Interviewer: The target is a putative restriction endonuclease domain-containing protein from Myxococcota: MRKAAVYAAAGIPEYWIVNLHDDVVEVSRAPQREARAYTETRVARRGERLELVALPGTSAAVDDLLPED

The starting nanobody, numbered sequentially along its chain, is: QVQLQESGGGLVQAGGSLRLSCAASEHDVIPVIMGWFRQAPGKEREFVAAIVWTGKLKYYADSVKGRFTISRDNAKRTQYLQMSSLKPEDTAVYYCAAATSIAMVVSPAGYDYWGQGTQVTVSS

Predicted complex (target, then binder):
């Protein structure tokens, strides 16, 4: 959205949205500065782990980013 | 727009403790990550600690691990930084930061909302 456009224009390598409505984490990667958009997107669900691109060797369980059921 | 208000700064002797607080005003926006950064004179703003809204993921700069503890009270929309074993090199203006998405956890560029800062001075 507008926030993703600002991050992509600044070259931020990845951007995660915690989507509480769908109970998922939306991951955007591969920023295109001039397009102000990310070209890779995917959905990460409970049970999955995400590795931070900007901090290699560090990961976060999707379950730890979402509220407990 | 989220507004952040820091408190708890001050003057303390080396070896002492302080607890910083940062309250986030309620608005349409709920921060999913909050953090602390600090800036000493002549230096760039550097990462200190961050906590995700669930409280289950915490990150610390190597320089403060074992001495500082970040925590969060979701009911009050407040985060805390417990600072112990303070050293003169911890002297800085401490800024509370928040974001509604997770990007660069340890970089100021990953945060959308900032407090005005609170001075922490550690005397020898």
């Amino acid at each position: 959205m507008r926030k993703a456009a600002v991050y992509a224009a600044a070259g931020i390598p990845e951007y995660w949205i915690v989507n509480l409505h769908d109970d998922v984490v939306e991951v955007s990667r591969a920023p295109q500065r001039e397009a102000r958009a990310y070209t890779e997107t995917r959905v990460a669900r409970r049970g999955e782990r995400l590795e931070l691109v900007a901090l290699p060797g560090t990961s976060a369980a999707v379950d730890d980013l979402l509220p407990e059921d | 727009q989220v507004q952040l208000q820091e408190s708890g700064g001050g003057l303390v002797q080396a070896g002492g403790s302080l607890r910083l607080s940062c309250a986030a005003s309620e608005h349409d926006v709920i921060p999913v990550i909050m953090g602390w950064f600090r800036q000493a004179p002549g230096k760039e703003r550097e990462f200190v600690a961050a906590i995700v809204w669930t409280g289950k993921l915490k990150y610390y700069a190597d320089s403060v691990k074992g001495r500082f503890t970040i925590s969060r009270d979701n009911a009050k929309r407040t985060q805390y930084l417990q600072m112990s074993s303070l050293k003169p090199e911890d002297t800085a203006v401490y800024y509370c930061a928040a974001a509604t998405s997770i990007a660069m956890v340890v970089s100021p560029a990953g945060y959308d909302y900032w407090g005005q800062g609170t001075q922490v001075t550690v005397s020898s």

Designer: All structures and binding outcomes here are computed predictions, with no measurements behind them.

Interviewer: The first step is Met104Leu, in the binder's CDR3. What happens?

Designer: Predicted binding is about the same. Leucine rests against the target's Ile12 and Pro13 just as methionine does, so either hydrophobic side chain seems to suit this loop. The starting design remains the parent sequence, on which the next step builds.

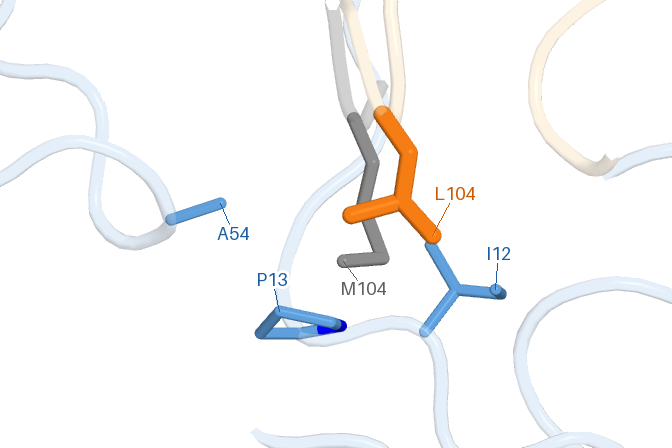
Met104Leu is shown with the old side chain in gray, the new one in orange, and target residues Ile12, Pro13 and Ala54 in blue. Throughout, dashed lines are the polar contacts of just the one model drawn; only those that persist from model to model count as bonds in the text.

Interviewer: What about Ser101Thr/Ala103Ser, also in CDR3?

Designer: Predicted binding is stronger, and both replacements enter the parent sequence. Position 101 stays against the target's Tyr15, while its hydrogen bond moves from target Lys3 to Tyr7. Position 103 shifts its packing from that Tyr7 to Tyr15. Small hydroxyl-bearing side chains seem to fit around these tyrosines, though neither replacement can take the credit alone.

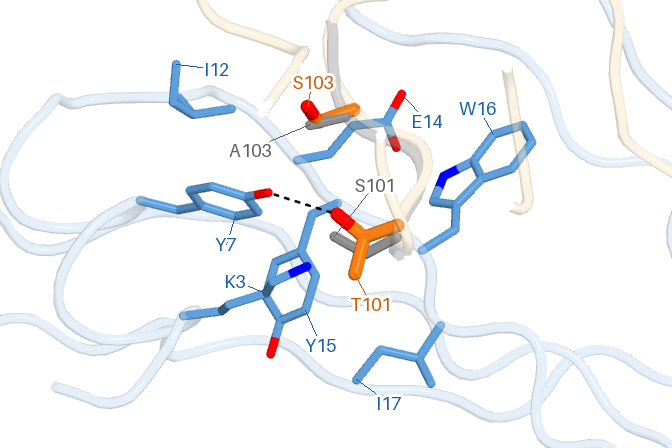
Ser101Thr/Ala103Ser is shown with target Lys3, Tyr7 and Tyr15.

Interviewer: How does Val52Thr/Leu57Asp in CDR2 fare?

Designer: It makes predicted binding far weaker, and the binder can no longer be placed reliably. In the parent sequence, Val52 touches the target's Leu65, and Leu57 lies against target Ala60, Asp64 and Leu65. A hydroxyl and a negative charge probably suit this greasy patch poorly, especially with an acidic residue already there.

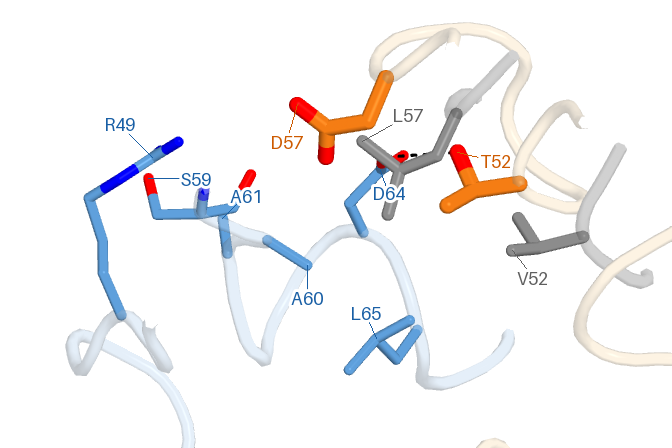
Val52Thr/Leu57Asp appears with target Ala60, Asp64 and Leu65.

Interviewer: And Thr101His/Ser103Gly, back in CDR3?

Designer: Predicted binding is much weaker, with no dependable model of the complex. Thr101 normally hydrogen-bonds to the target's Tyr7, and both old residues contact target Tyr15. The histidine ring may fit badly, or glycine may loosen the loop, but the effects cannot be separated.

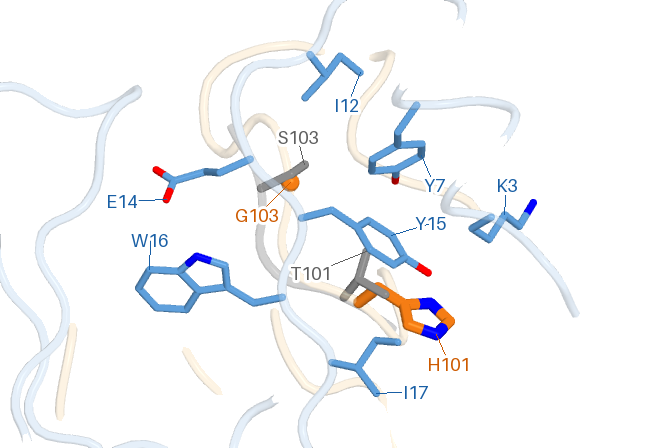
Thr101His/Ser103Gly is drawn with target Lys3, Tyr7 and Tyr15.

Interviewer: What does Val106Thr do, further along that loop?

Designer: It leaves predicted binding essentially unchanged, so valine stays. Both side chains lean on the target's Leu55. Threonine has nearly the shape of valine, which may be why its hydroxyl is tolerated.

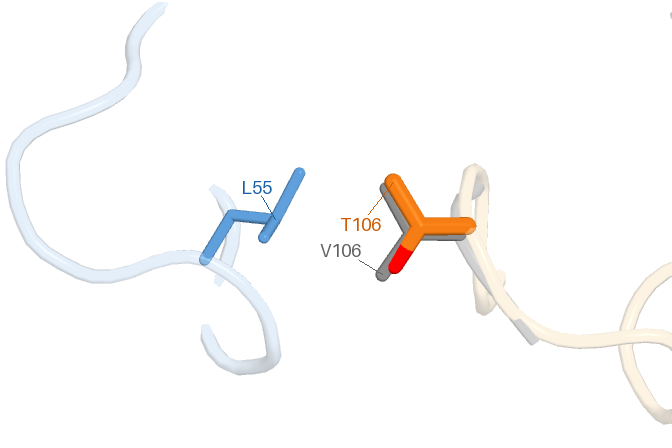
Val106Thr is shown beside target Leu55.

Interviewer: What comes of Tyr59Ser in CDR2?

Designer: Far weaker predicted binding, and no trustworthy placement. In the current parent sequence, Tyr59 lies against the target's Leu52. Serine keeps a hydroxyl but lacks the ring, and is probably too short to cover that leucine.

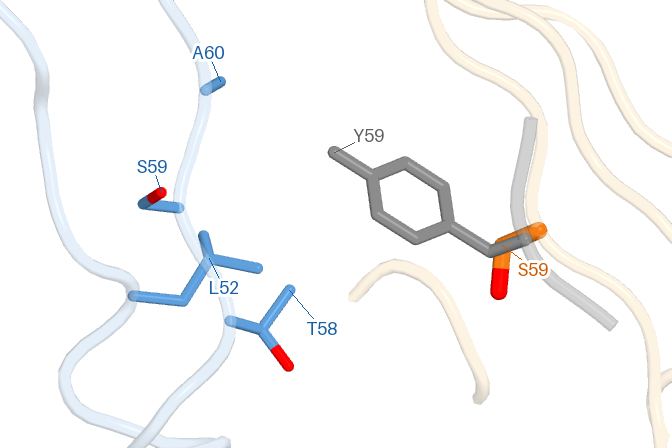
Tyr59Ser appears with target Leu52, Thr58, Ser59 and Ala60.

Interviewer: And the pair Tyr59Arg/Asp112Ser?

Designer: Here too predicted binding is far weaker, and the bound arrangement is uncertain. The ring that meets the target's Leu52 is gone. So is the CDR3 carboxylate of Asp112, which forms a salt bridge with target Lys3 and a hydrogen bond with target Tyr7. Either loss could matter.

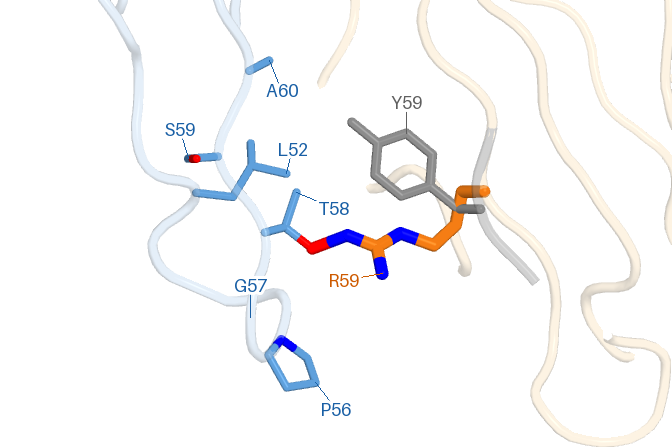
Tyr59Arg is drawn with target Leu52 and the stretch from Pro56 to Ala60.

Interviewer: How does Val106Tyr compare with the parent sequence?

Designer: Its predicted binding is weaker. Tyrosine still contacts the target's Leu55, but the binder's Tyr59 loses its contact with target Leu52. Since threonine is tolerated at 106, the likely problem is bulk that disturbs neighboring packing.

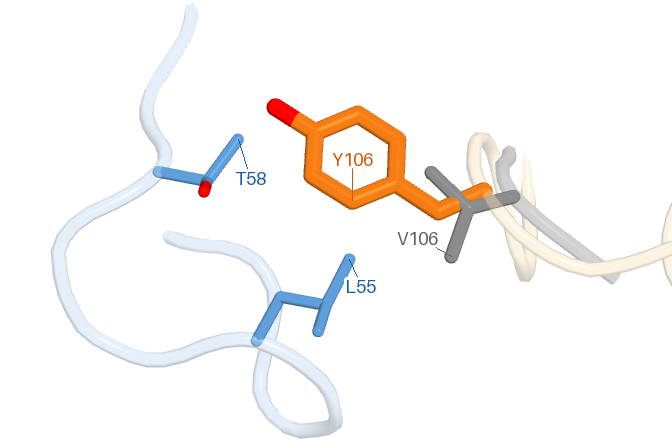
Val106Tyr is shown with target Leu55 and Thr58.

Interviewer: What about Thr54Phe/Tyr59Asp, both in CDR2?

Designer: Predicted binding becomes much weaker, and no convincing complex emerges. Thr54 hydrogen-bonds to the backbone of the target's Asp64 and nestles against that residue and Leu65. Phenylalanine cannot make that bond, while aspartate at 59 puts a charge where a ring meets target Leu52. Both may contribute.

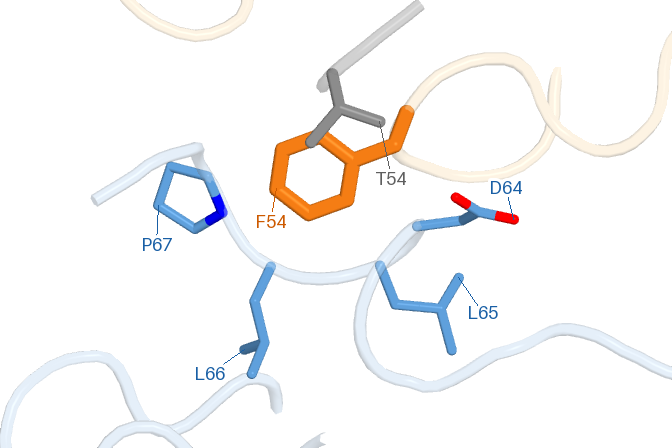
Thr54Phe appears with target Asp64, Leu65, Leu66 and Pro67.

Interviewer: And Tyr59Lys by itself?

Designer: Predicted binding is weaker. Lysine gives up the contact with the target's Leu52 and only grazes target Leu55 and Thr58. Its long carbon chain may substitute for the ring better than serine does, but tyrosine is retained.

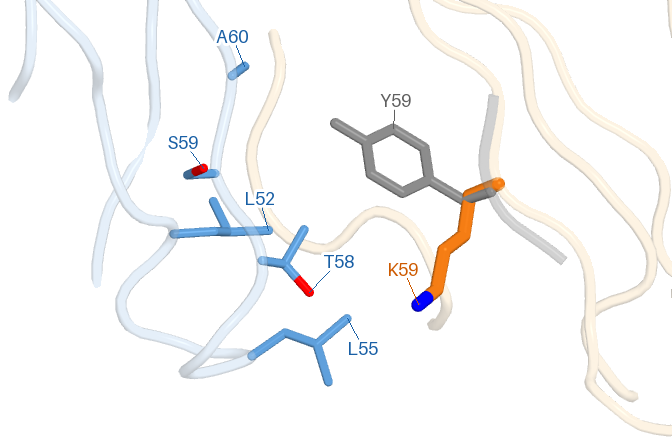
Tyr59Lys is drawn with target Leu52, Leu55 and Thr58.

Interviewer: What follows from Val52Tyr/Ser103Thr?

Designer: The pair gives far weaker predicted binding, without a reliable structure to inspect. A large ring may crowd the spot where Val52 meets the target's Leu65. Threonine also adds a branch where Ser103 meets target Tyr15, so the cause stays open.

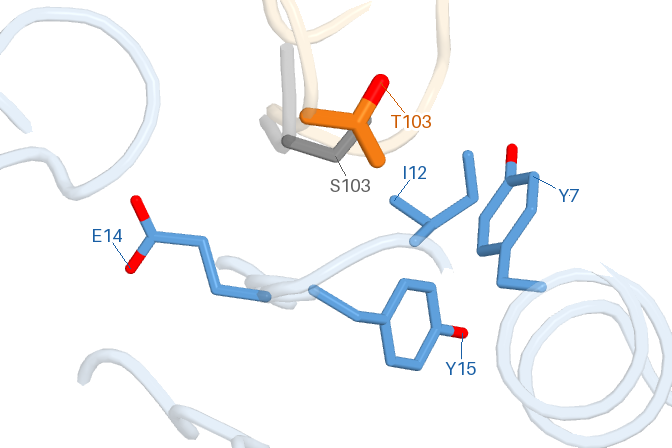
Ser103Thr is shown with target Tyr7, Ile12, Glu14 and Tyr15.

Interviewer: How about Leu57Lys?

Designer: This alone makes predicted binding far weaker and leaves the binder's position unresolved. Leucine covers the target's Ala60, Asp64 and Leu65. Lysine could in principle pair with that aspartate, yet variants with either charge at 57 fare badly, suggesting that hydrophobic packing matters more here.

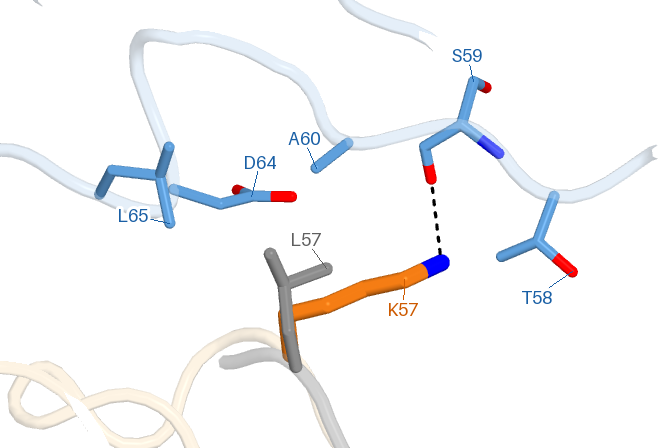
Leu57Lys appears with target Ala60, Asp64 and Leu65.

Interviewer: What happens with Ser103Tyr in CDR3?

Designer: Predicted binding comes out weaker. Tyrosine keeps serine's contact with the target's Tyr15 and also reaches target Tyr7 and Ile12, but the binder's Asp112 loses its hydrogen bond to Tyr7. The extra packing apparently fails to compensate for disturbing that polar interaction.

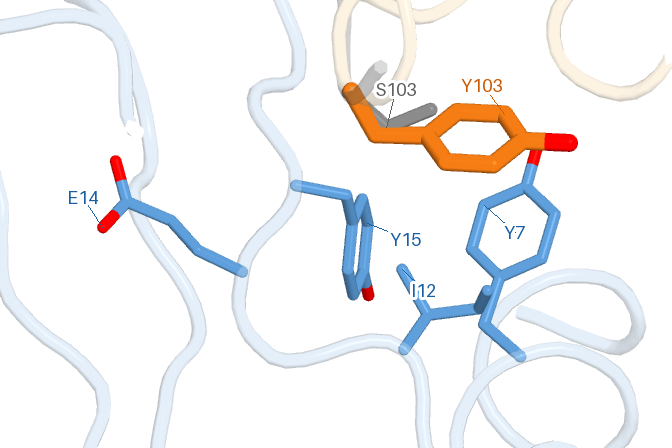
Ser103Tyr is drawn with target Tyr7, Ile12 and Tyr15.

Interviewer: And Thr101Gln?

Designer: Predicted binding is stronger, so Gln101 joins Ser103 in the parent sequence. Like threonine, glutamine hydrogen-bonds to the target's Tyr7 and touches Tyr15, but it also bonds to target Lys3 and lies against Tyr7. Its longer, flexible arm and amide tip seem well suited to spanning these helix residues.

Nearby, the binder's Ile102 gains contact with target Leu65, and its Met104 with target Ala54. Its Ser103 switches from target Tyr15 to Tyr7.

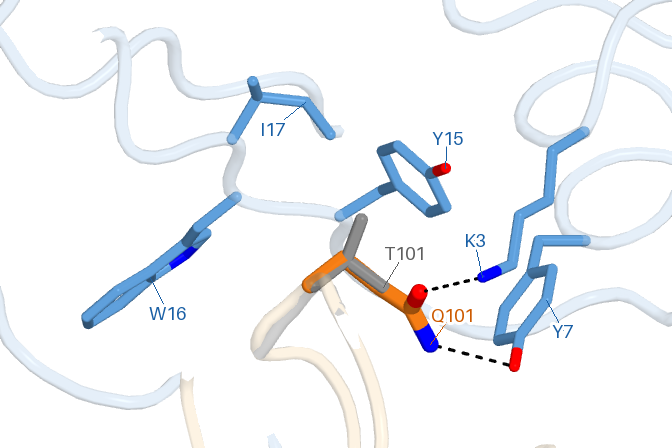
Thr101Gln is shown with target Lys3, Tyr7 and Tyr15.

Interviewer: What does Val32Ala/Ala109Leu do, across CDR1 and CDR3?

Designer: Much weaker predicted binding results, with no credible bound arrangement. Val32 sits against the target's Val18, and alanine may be too short to reach it. Ala109 only brushes target Tyr7 and Ile12, but that need not mean there is room for leucine. Either replacement could be responsible.

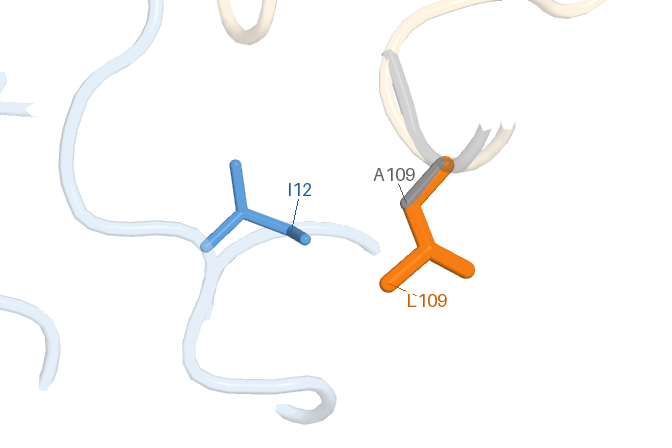
Ala109Leu is shown near target Ile12, with the variant laid onto the pose of the parent sequence.

Interviewer: How does Met104Leu/Val105Ile turn out?

Designer: It yields stronger predicted binding, and both replacements are carried forward. Leu104 keeps the target's Ile12 and Pro13 as partners but loses Ala54, while Ile105 meets target Leu52 as valine does. These contacts do not explain the gain. Isoleucine may fill the space better, since Met104Leu alone is neutral in the starting design, but Val105Ile is not tested separately.

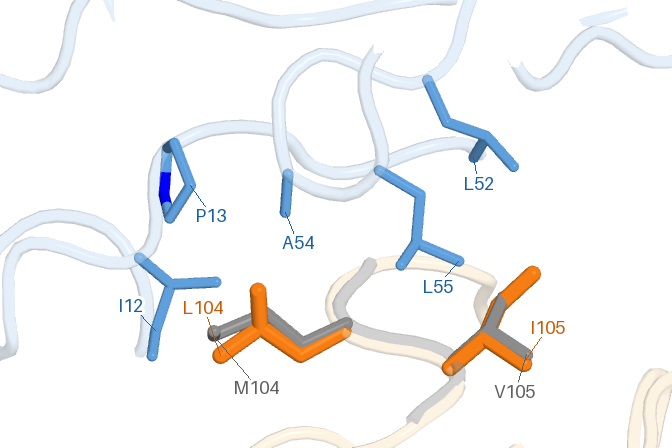
Met104Leu/Val105Ile appears with target Ile12, Pro13, Leu52 and Ala54.

Interviewer: What about Gln101Val?

Designer: Predicted binding is weaker. Valine still touches the target's Tyr7 and Tyr15, but cannot make glutamine's hydrogen bonds to target Lys3 and Tyr7, a likely reason for the decline. The binder's Ile102 also loses target Leu65, although its Ser103 regains target Tyr15.

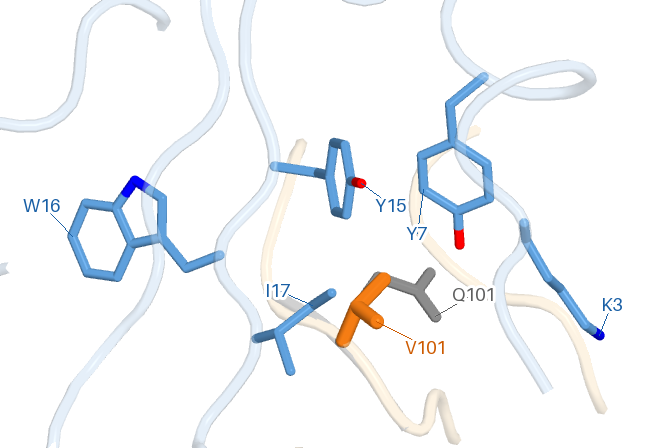
Gln101Val is drawn with target Lys3, Tyr7 and Tyr15.

Interviewer: And Gln101Val/Ser103Ala?

Designer: Against the parent sequence, predicted binding is far weaker. Val101 again keeps the packing without the hydrogen bonds, and Ile102 again loses target Leu65. Ala103 touches target Tyr15 as well as Tyr7, and the binder's Tyr59 picks up target Thr58. The drop is larger than with Gln101Val alone, suggesting that serine helps at 103, though the contacts do not show why.

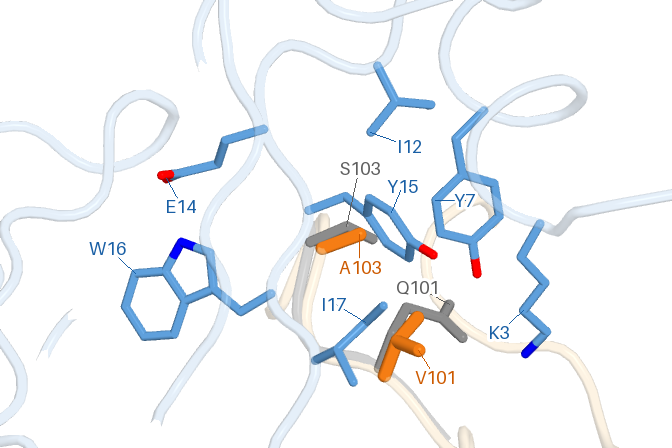
Gln101Val/Ser103Ala is shown with target Lys3, Tyr7, Ile12 and Tyr15.

Interviewer: Which design is best overall?

Designer: The one carrying Ser101Gln/Ala103Ser/Met104Leu/Val105Ile relative to the start. Its predicted binding is far stronger than the starting design's, and its interface is modelled with moderate confidence. Its sequence is: QVQLQESGGGLVQAGGSLRLSCAASEHDVIPVIMGWFRQAPGKEREFVAAIVWTGKLKYYADSVKGRFTISRDNAKRTQYLQMSSLKPEDTAVYYCAAATQISLIVSPAGYDYWGQGTQVTVSS

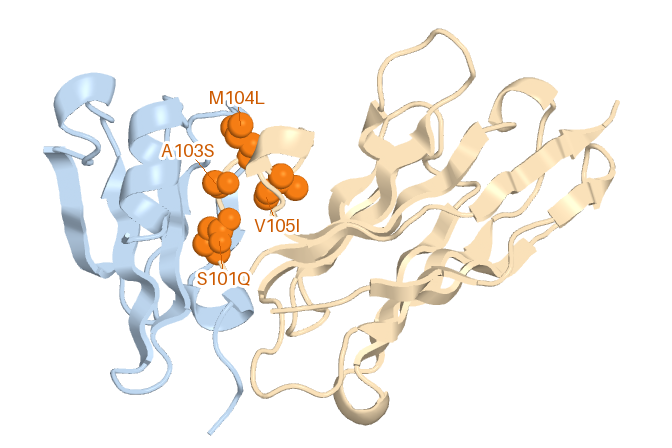
The whole final complex is shown with the target in pale blue, the binder in pale orange, and side chains that differ from the start as orange spheres.

Interviewer: What does this target want from a binder?

Designer: The predictions favor a polar network around the target's Lys3 and Tyr7, supplied by the binder's Thr100, Gln101 and acidic Asp112, with a small serine at 103. The binder's Ile102 makes a backbone hydrogen bond to target Trp16 and packs against it and Leu65. Further along CDR3, they favor aliphatic residues at 104 and 105, against target Ile12, Pro13 and Leu52, and something valine-sized at 106, against target Leu55.

In CDR2, they favor keeping hydrophobic Val52 and Leu57 over the target's Leu65, and tyrosine at 59, although it is not among the final design's main contacts. The binder's Trp53 and Thr54 bond to the target backbone, its Lys56 pairs with target Glu68, and Val32 in CDR1 covers target Val18, but no step isolates their contributions.

The predictions argue against charge at 57, short or charged residues at 59, bulky rings at 103 or 106, and a side chain at 101 that cannot hydrogen-bond.